Side-chain swaps in a nanobody directed at a DUF3658 domain-containing protein

The target was a DUF3658 domain-containing protein, possibly a single domain of it, with the sequence: MTGTGPSDVELSAIDAFITAAVDTQWQKVALLIARALTDEQLNLADVQDATDHIAQRIACLVRSGRLEAAGDVSDWRHSEVRLAAHSPHAR

The starting nanobody, numbered sequentially along its chain, was: QVQLQESGGGLVQPGGSLRLSCAASGFTFNDYFMSWVRQAPGEGREWVSSIYVGTGDTYYADSVKGRFTIARDNVKNTLYLLMDSLKSDDTAVYYCARLSTRTGEPGVSWGQGTQVTVSS

In silico complex, binder last:
Amino acid sequence: MTGTGPSDVELSAIDAFITAAVDTQWQKVALLIARALTDEQLNLADVQDATDHIAQRIACLVRSGRLEAAGDVSDWRHSEVRLAAHSPHAR
Amino acid sequence: QVQLQESGGGLVQPGGSLRLSCAASGFTFNDYFMSWVRQAPGEGREWVSSIYVGTGDTYYADSVKGRFTIARDNVKNTLYLLMDSLKSDDTAVYYCARLSTRTGEPGVSWGQGTQVTVSS
Repeated sequence: MTGTGPSDVELSAIDAFITAAVDTQWQKVALLIARALTDEQLNLADVQDATDHIAQRIACLVRSGRLEAAGDVSDWRHSEVRLAAHSPHAR
Repeated sequence: QVQLQESGGGLVQPGGSLRLSCAASGFTFNDYFMSWVRQAPGEGREWVSSIYVGTGDTYYADSVKGRFTIARDNVKNTLYLLMDSLKSDDTAVYYCARLSTRTGEPGVSWGQGTQVTVSS
């Protein structure tokens, strides 16, 4: 039980934080991770591997079309995201 | 063990400047993403700025861009926040934070905080 990844509820909370934090302007993925790690409501500071979990959620939101990416989102130090309009053609 | 000790806070008039310091020990400073986070009375934590110590890449919240500068001294293992053009809504406790970039660690290690008060 200990050391397992976050629950579906925790993943949903991370997704909600990310989608609320982005808008149509490009934002650095590193910035979103720093904000999520330090957010009081998410309470991820003591969660093992929290950076990787947040990065994985950002990548999932890009794959699902909720976010657009610039650069390789798996390289969170050097990529950016923004809120997708209604389709992936928004840049 | 990880230790982060903030200093340099104080009382300052609007438009003034302060430099915060965070002395870091117990870890390889160059390997980490370091941040300043602030908390005003009765409010949640607000991320302010981050630096990836190894590359020097910096990031700022929109509320502080152009006024605050994050910096590091890798010889002294010290993180800085140079705060210019301070406003009353910058009043908060400022925390130094080490953000984990490795597996097997907690997401954040925190300092104790230093108070910044901007009053007219």

All structures and outcomes reported here come from computational predictions, and no affinity was measured.

The first candidate combined Phe29→Asp in CDR1 with Pro106→Arg in CDR3. Phe29 had made no persistent contact with the target, while Pro106 lay against target Asp46. The pair outperformed the starting design in silico and became the parent, the design on which further swaps were made. Asp29 also lacked a stable contact, but Arg106 added a salt bridge to Asp46. Elsewhere, binder Asp31 gained a salt bridge to target Arg77, and binder Leu99 met target Thr38. These contacts may have helped, although neither swap could be credited alone.

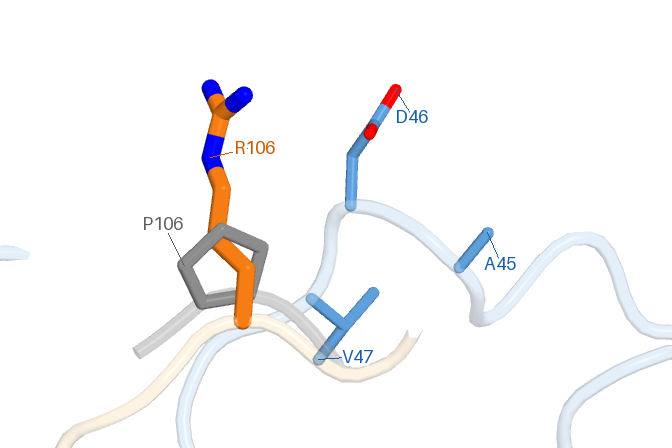
Pro106→Arg near target Ala45, Asp46 and Val47, with the old side chain gray, the new one orange and target residues blue. Each close-up shows one of several predicted models, with close polar atoms joined by dashes; the text counts only contacts that most of the models share.

Val108→Arg altered a CDR3 residue that rested against target Leu37 and Ala45 and shared a backbone hydrogen bond with the latter. This candidate underperformed the parent by a wide margin, and no reliable complex was predicted. A long, charged side chain probably suited this nonpolar patch poorly.

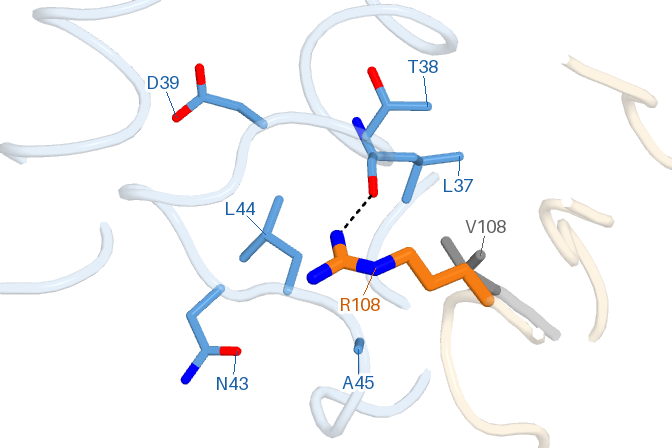
Val108→Arg beside target Leu37, Thr38, Leu44 and Ala45.

The neighbouring Gly107, whose backbone bonded to that of target Ala45, was the site of Gly107→Asp. The result was severe underperformance, with no dependable placement of the nanobody. Aspartate may have crowded the closely paired backbones, and its charge could have been repelled by this acidic region of the target.

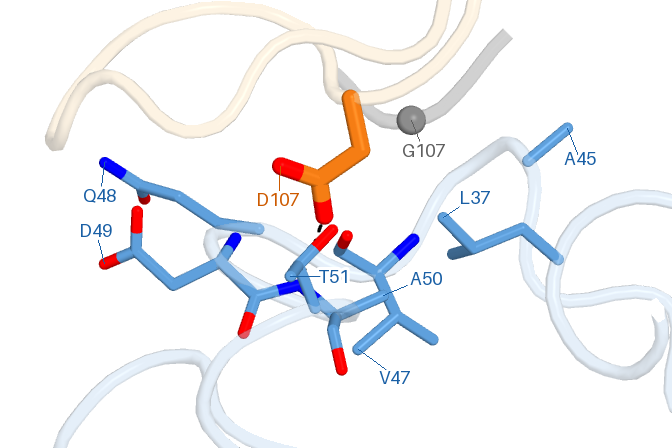
Gly107→Asp among target Ala45, Val47, Asp49 and Ala50.

Val108→Leu put a larger hydrophobic residue where valine had touched target Leu37 and Ala45. It underperformed the parent in silico. Leucine contacted target Thr38 and Ala45 but left Leu37, and binder positions 107 and 108 both lost their backbone bonds to Ala45. Binder Leu99 and Trp110 also lost contact with target Thr38. The added bulk seems to have pushed the loop out of alignment.

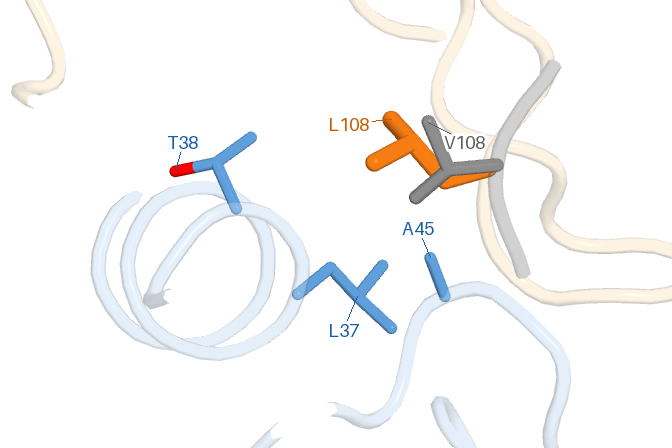
Val108→Leu with target Leu37, Thr38 and Ala45.

In Thr101→Leu, the original CDR3 residue had sat against target Thr51 and Trp76. The parent outperformed this candidate. Leucine kept those partners and reached target Ala30, and binder Phe33 gained target Leu31, but the backbone bond between binder Glu105 and target Asp49 disappeared. Extra nonpolar contact apparently failed to compensate for a disturbance further along the loop.

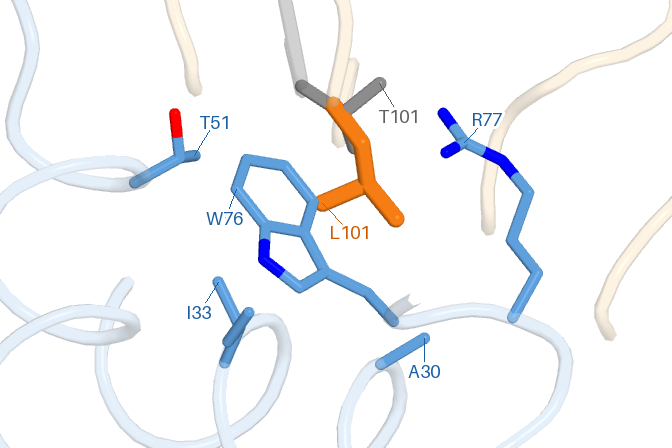
Thr101→Leu near target Ala30, Thr51 and Trp76.

Thr101→Arg replaced the same threonine, next to target Thr51 and Trp76, with a long basic residue. The candidate greatly underperformed, and its binding arrangement could not be modelled with confidence. Size was a plausible cause, perhaps compounded by repulsion from nearby target Arg77.

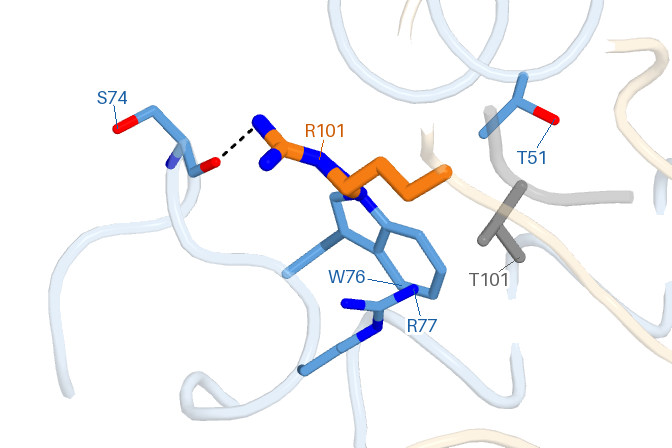
Thr101→Arg near target Thr51, Trp76 and Arg77.

Glu105→Tyr and Val108→Leu were then made together in CDR3. Glu105 had paired its backbone with that of target Asp49, and Val108 had touched target Leu37 and Ala45. In silico, the combination underperformed heavily. Tyr105 only grazed target Val47 and Asp49, while Leu108 again shifted to target Thr38 and Ala45. Backbone hydrogen bonds were lost at binder positions 100, 105, 107 and 108. Because Val108→Leu alone had cost less, the tyrosine probably added to the disruption.

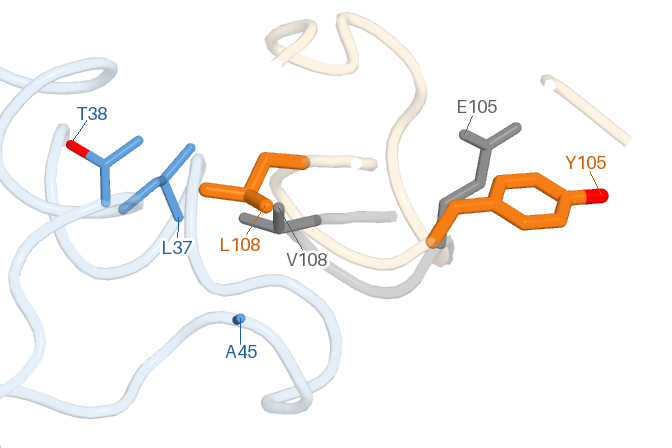
Val108→Leu and Glu105→Tyr, with target Leu37, Thr38 and Ala45.

Another pairing joined Tyr52→Ser in CDR2 with Glu105→Arg. In the parent, Tyr52 only brushed target Arg77, and Glu105 held its backbone bond to target Asp49. This candidate also underperformed by a large margin. No trustworthy complex emerged, so there were no contacts to explain the loss or to apportion it between the swaps.

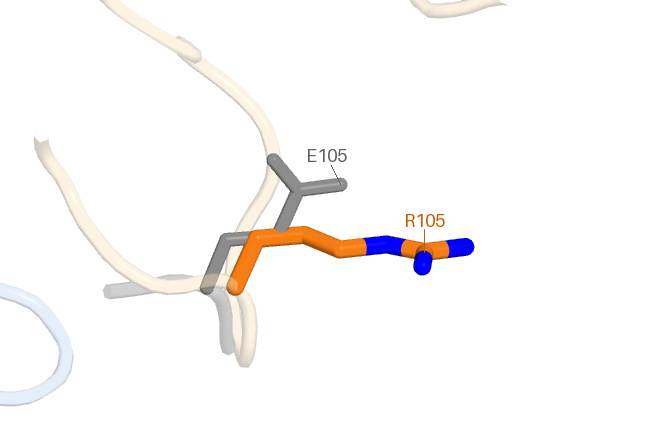
Glu105→Arg, with no target residue near enough to be drawn.

Arg106→Asn exchanged the arginine, which lay against target Asp46 and formed a salt bridge with it, for a shorter, neutral residue. It outperformed the parent in silico and was carried forward. Asn106 still touched Asp46, and the backbone of binder Gly104 gained a hydrogen bond to target Gln48. The salt bridge was thus dispensable, and a compact side chain may have let the loop settle more favorably.

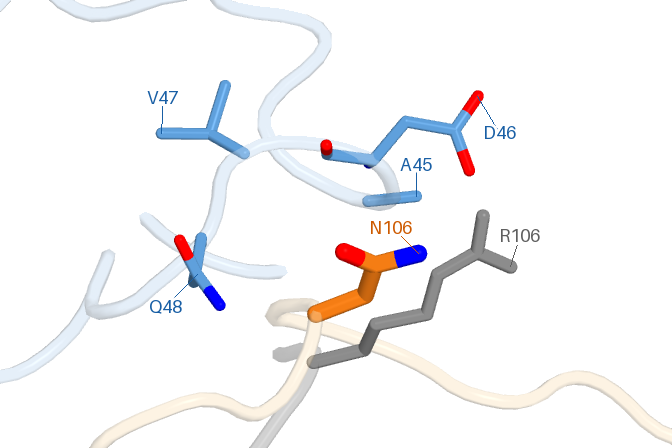
Arg106→Asn alongside target Ala45, Asp46, Val47 and Gln48.

On this new parent, Gly104→Lys changed a CDR3 residue whose backbone bonded to target Gln48 and Asp49. The candidate underperformed sharply. Lysine kept the bond to Asp49 and added a salt bridge with it, but lost the bond to Gln48. Packing also lapsed between binder Arg45 and target Glu40, and between binder Thr101 and target Thr51. Glycine's conformational freedom was probably worth more here than a complementary charge.

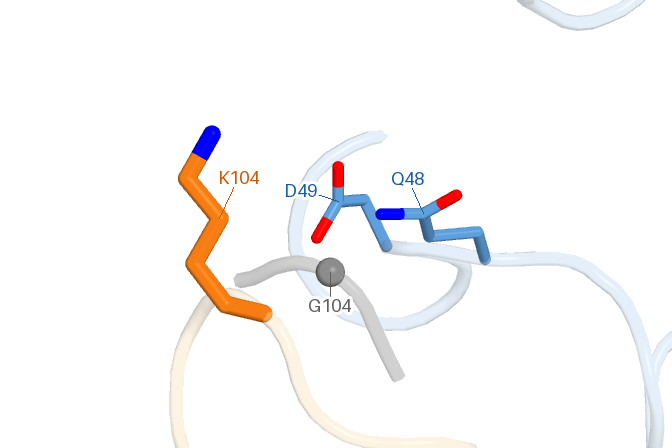
Gly104→Lys beside target Gln48 and Asp49.

Gly107→Ala added a methyl group to a residue that now bonded to the backbones of target Ala45 and Val47. The swap underperformed in silico. Alanine touched Ala45 and preserved that bond, but the one to Val47 was gone. As with aspartate, the likely explanation was that a side chain obstructed the close approach of the two chains.

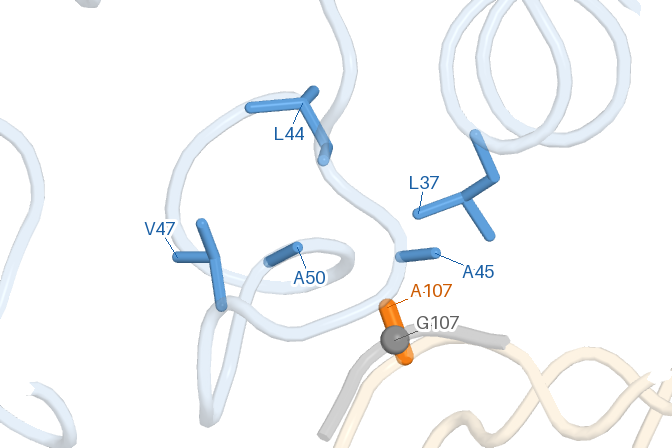
Gly107→Ala among target Leu37, Ala45, Val47 and Ala50.

With Thr101→His, a ring replaced the threonine adjoining target Thr51 and Trp76. The parent far outperformed this candidate. Histidine touched the same residues, so the contacts did not account for the drop. Taken with leucine and arginine, it suggested that the site tolerated larger side chains poorly.

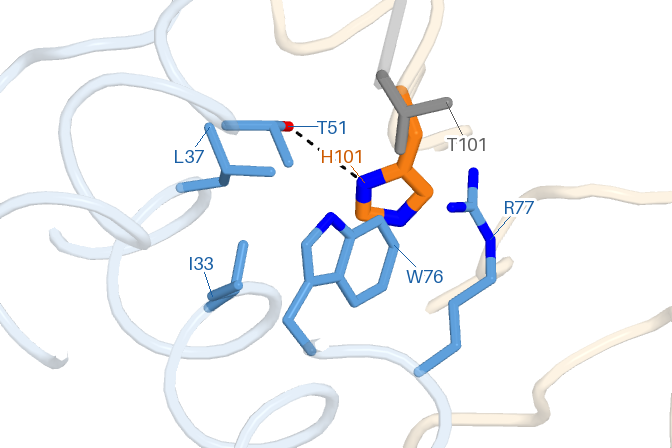
Thr101→His near target Ile33, Thr51 and Trp76.

Asn106→Gln lengthened the side chain resting on target Asp46 by a methylene group. Computationally, it underperformed to a large degree. Glutamine made only glancing contact with target Ala45, Asp46 and Val47, and binder Gly104 lost its bond to target Gln48. That bond had also been absent with arginine, which suggested that asparagine's shorter reach suited the local loop geometry.

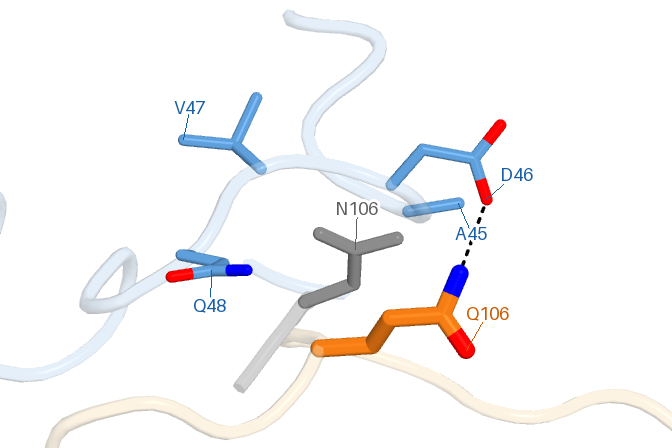
Asn106→Gln alongside target Ala45, Asp46, Val47 and Gln48.

Ser100→Gln extended a CDR3 residue that had engaged the target only through a hydrogen bond from its own backbone to Thr51. This candidate outperformed the parent in silico and took its place. Gln100 retained that bond and lay against target Asp49, while its side chain hydrogen-bonded to the backbones of target Ala50 and Thr51 and the side chains of target Thr51 and Asp52. Binder Leu99 and Thr101 lost their respective contacts with target Thr38 and Thr51. The longer amide apparently more than repaid these losses by reaching polar groups at the start of a target helix.

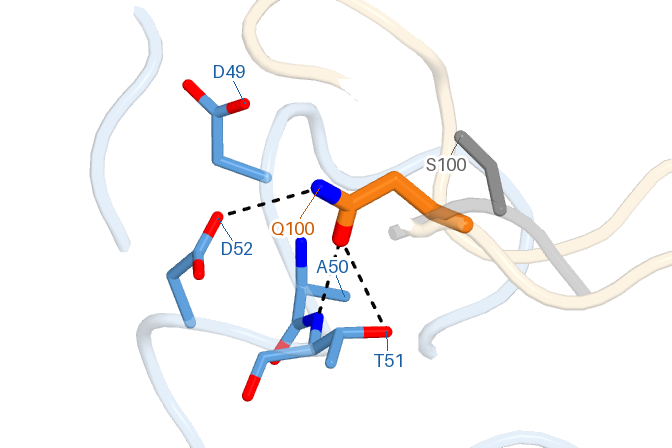
Ser100→Gln with target Asp49, Ala50, Thr51 and Asp52.

Tyr52→Arg replaced a tyrosine that by now both leaned on target Arg77 and hydrogen-bonded to it. The candidate strongly underperformed its parent. Arg52 still touched Arg77 and bonded to its backbone, and the backbone of binder Asp31 gained a bond to the same residue. However, binder Gln100 lost its side-chain bond to target Thr51, and binder Arg45 lost its packing with target Glu40. Placing two positive charges together may have unsettled the wider interface.

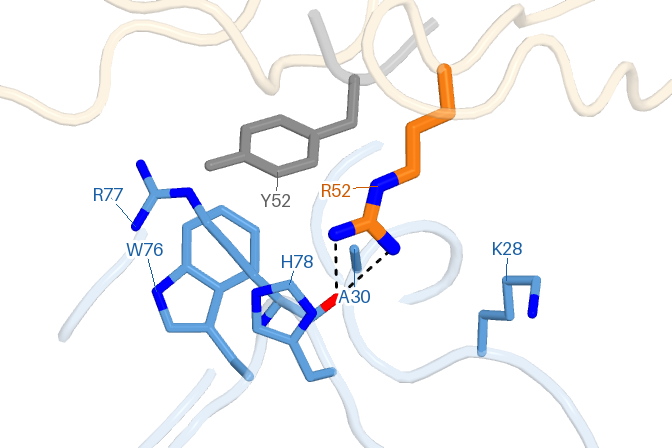
Tyr52→Arg near target Lys28, Trp76, Arg77 and His78.

Arg102→Ser shortened a CDR3 residue that had only marginal contact with target Asp49. In silico, it underperformed the parent by a wide margin. Serine found no lasting partner, and binder Gln100 lost both its packing against target Asp49 and its bonds to the backbones of target Ala50 and Thr51. Arg102 may therefore have acted indirectly, by supporting the loop's shape or complementing the acidic surface nearby.

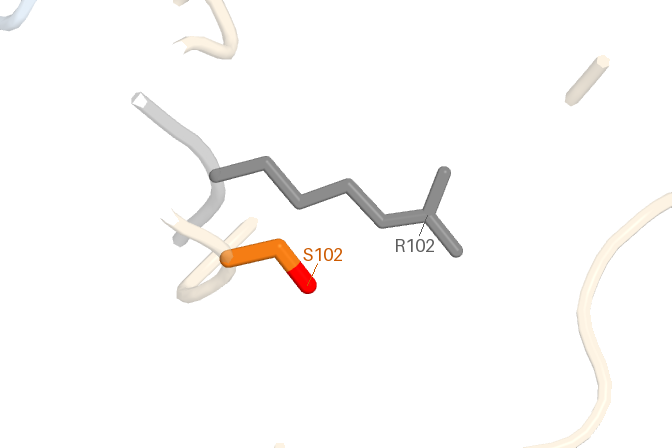
Arg102→Ser, with no target residue close enough to appear.

The best design overall was the Ser100→Gln candidate, which differed from the start by Phe29→Asp, Ser100→Gln and Pro106→Asn. It far outperformed the starting nanobody in silico, and its interface was predicted with confidence.

Its sequence was: QVQLQESGGGLVQPGGSLRLSCAASGFTDNDYFMSWVRQAPGEGREWVSSIYVGTGDTYYADSVKGRFTIARDNVKNTLYLLMDSLKSDDTAVYYCARLQTRTGENGVSWGQGTQVTVSS

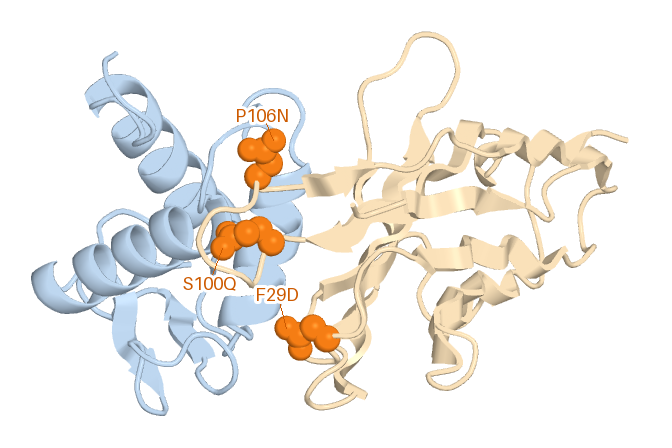
The whole final complex, with the target pale blue, the binder pale orange and the side chains changed from the start as orange spheres.

Taken together, the predictions favored a CDR3 whose backbone followed the target loop from Ala45 to Asp49, with hydrogen bonds from binder positions 104, 105, 107 and 108. Among the residues tried, this was best served by glycine at 104 and 107, asparagine at 106 and the compact, hydrophobic valine at 108. Earlier in CDR3, they favored glutamine at 100 to reach target Ala50 through Asp52, a small threonine at 101 against target Trp76, and arginine at 102 despite its slight direct contact. Binder positions 29 and 105 were changed only alongside others, so their preferences remained less certain.

Outside CDR3, tyrosine was favored at binder position 52, where it joined binder Asp31 in engaging target Arg77. The modelled interface also rested on binder residues that were never varied: aromatic Phe33, Trp47 and Tyr59 around target Ala30 and Leu31, Leu99 against target Ala34 and Leu37, Val37 and Trp110 against target Thr38, and Arg45 at target Glu40. The predictions disfavored added bulk at binder positions 101, 104, 107 and 108, a positive charge at 52, and new salt bridges or nonpolar contacts obtained at the expense of backbone hydrogen bonds.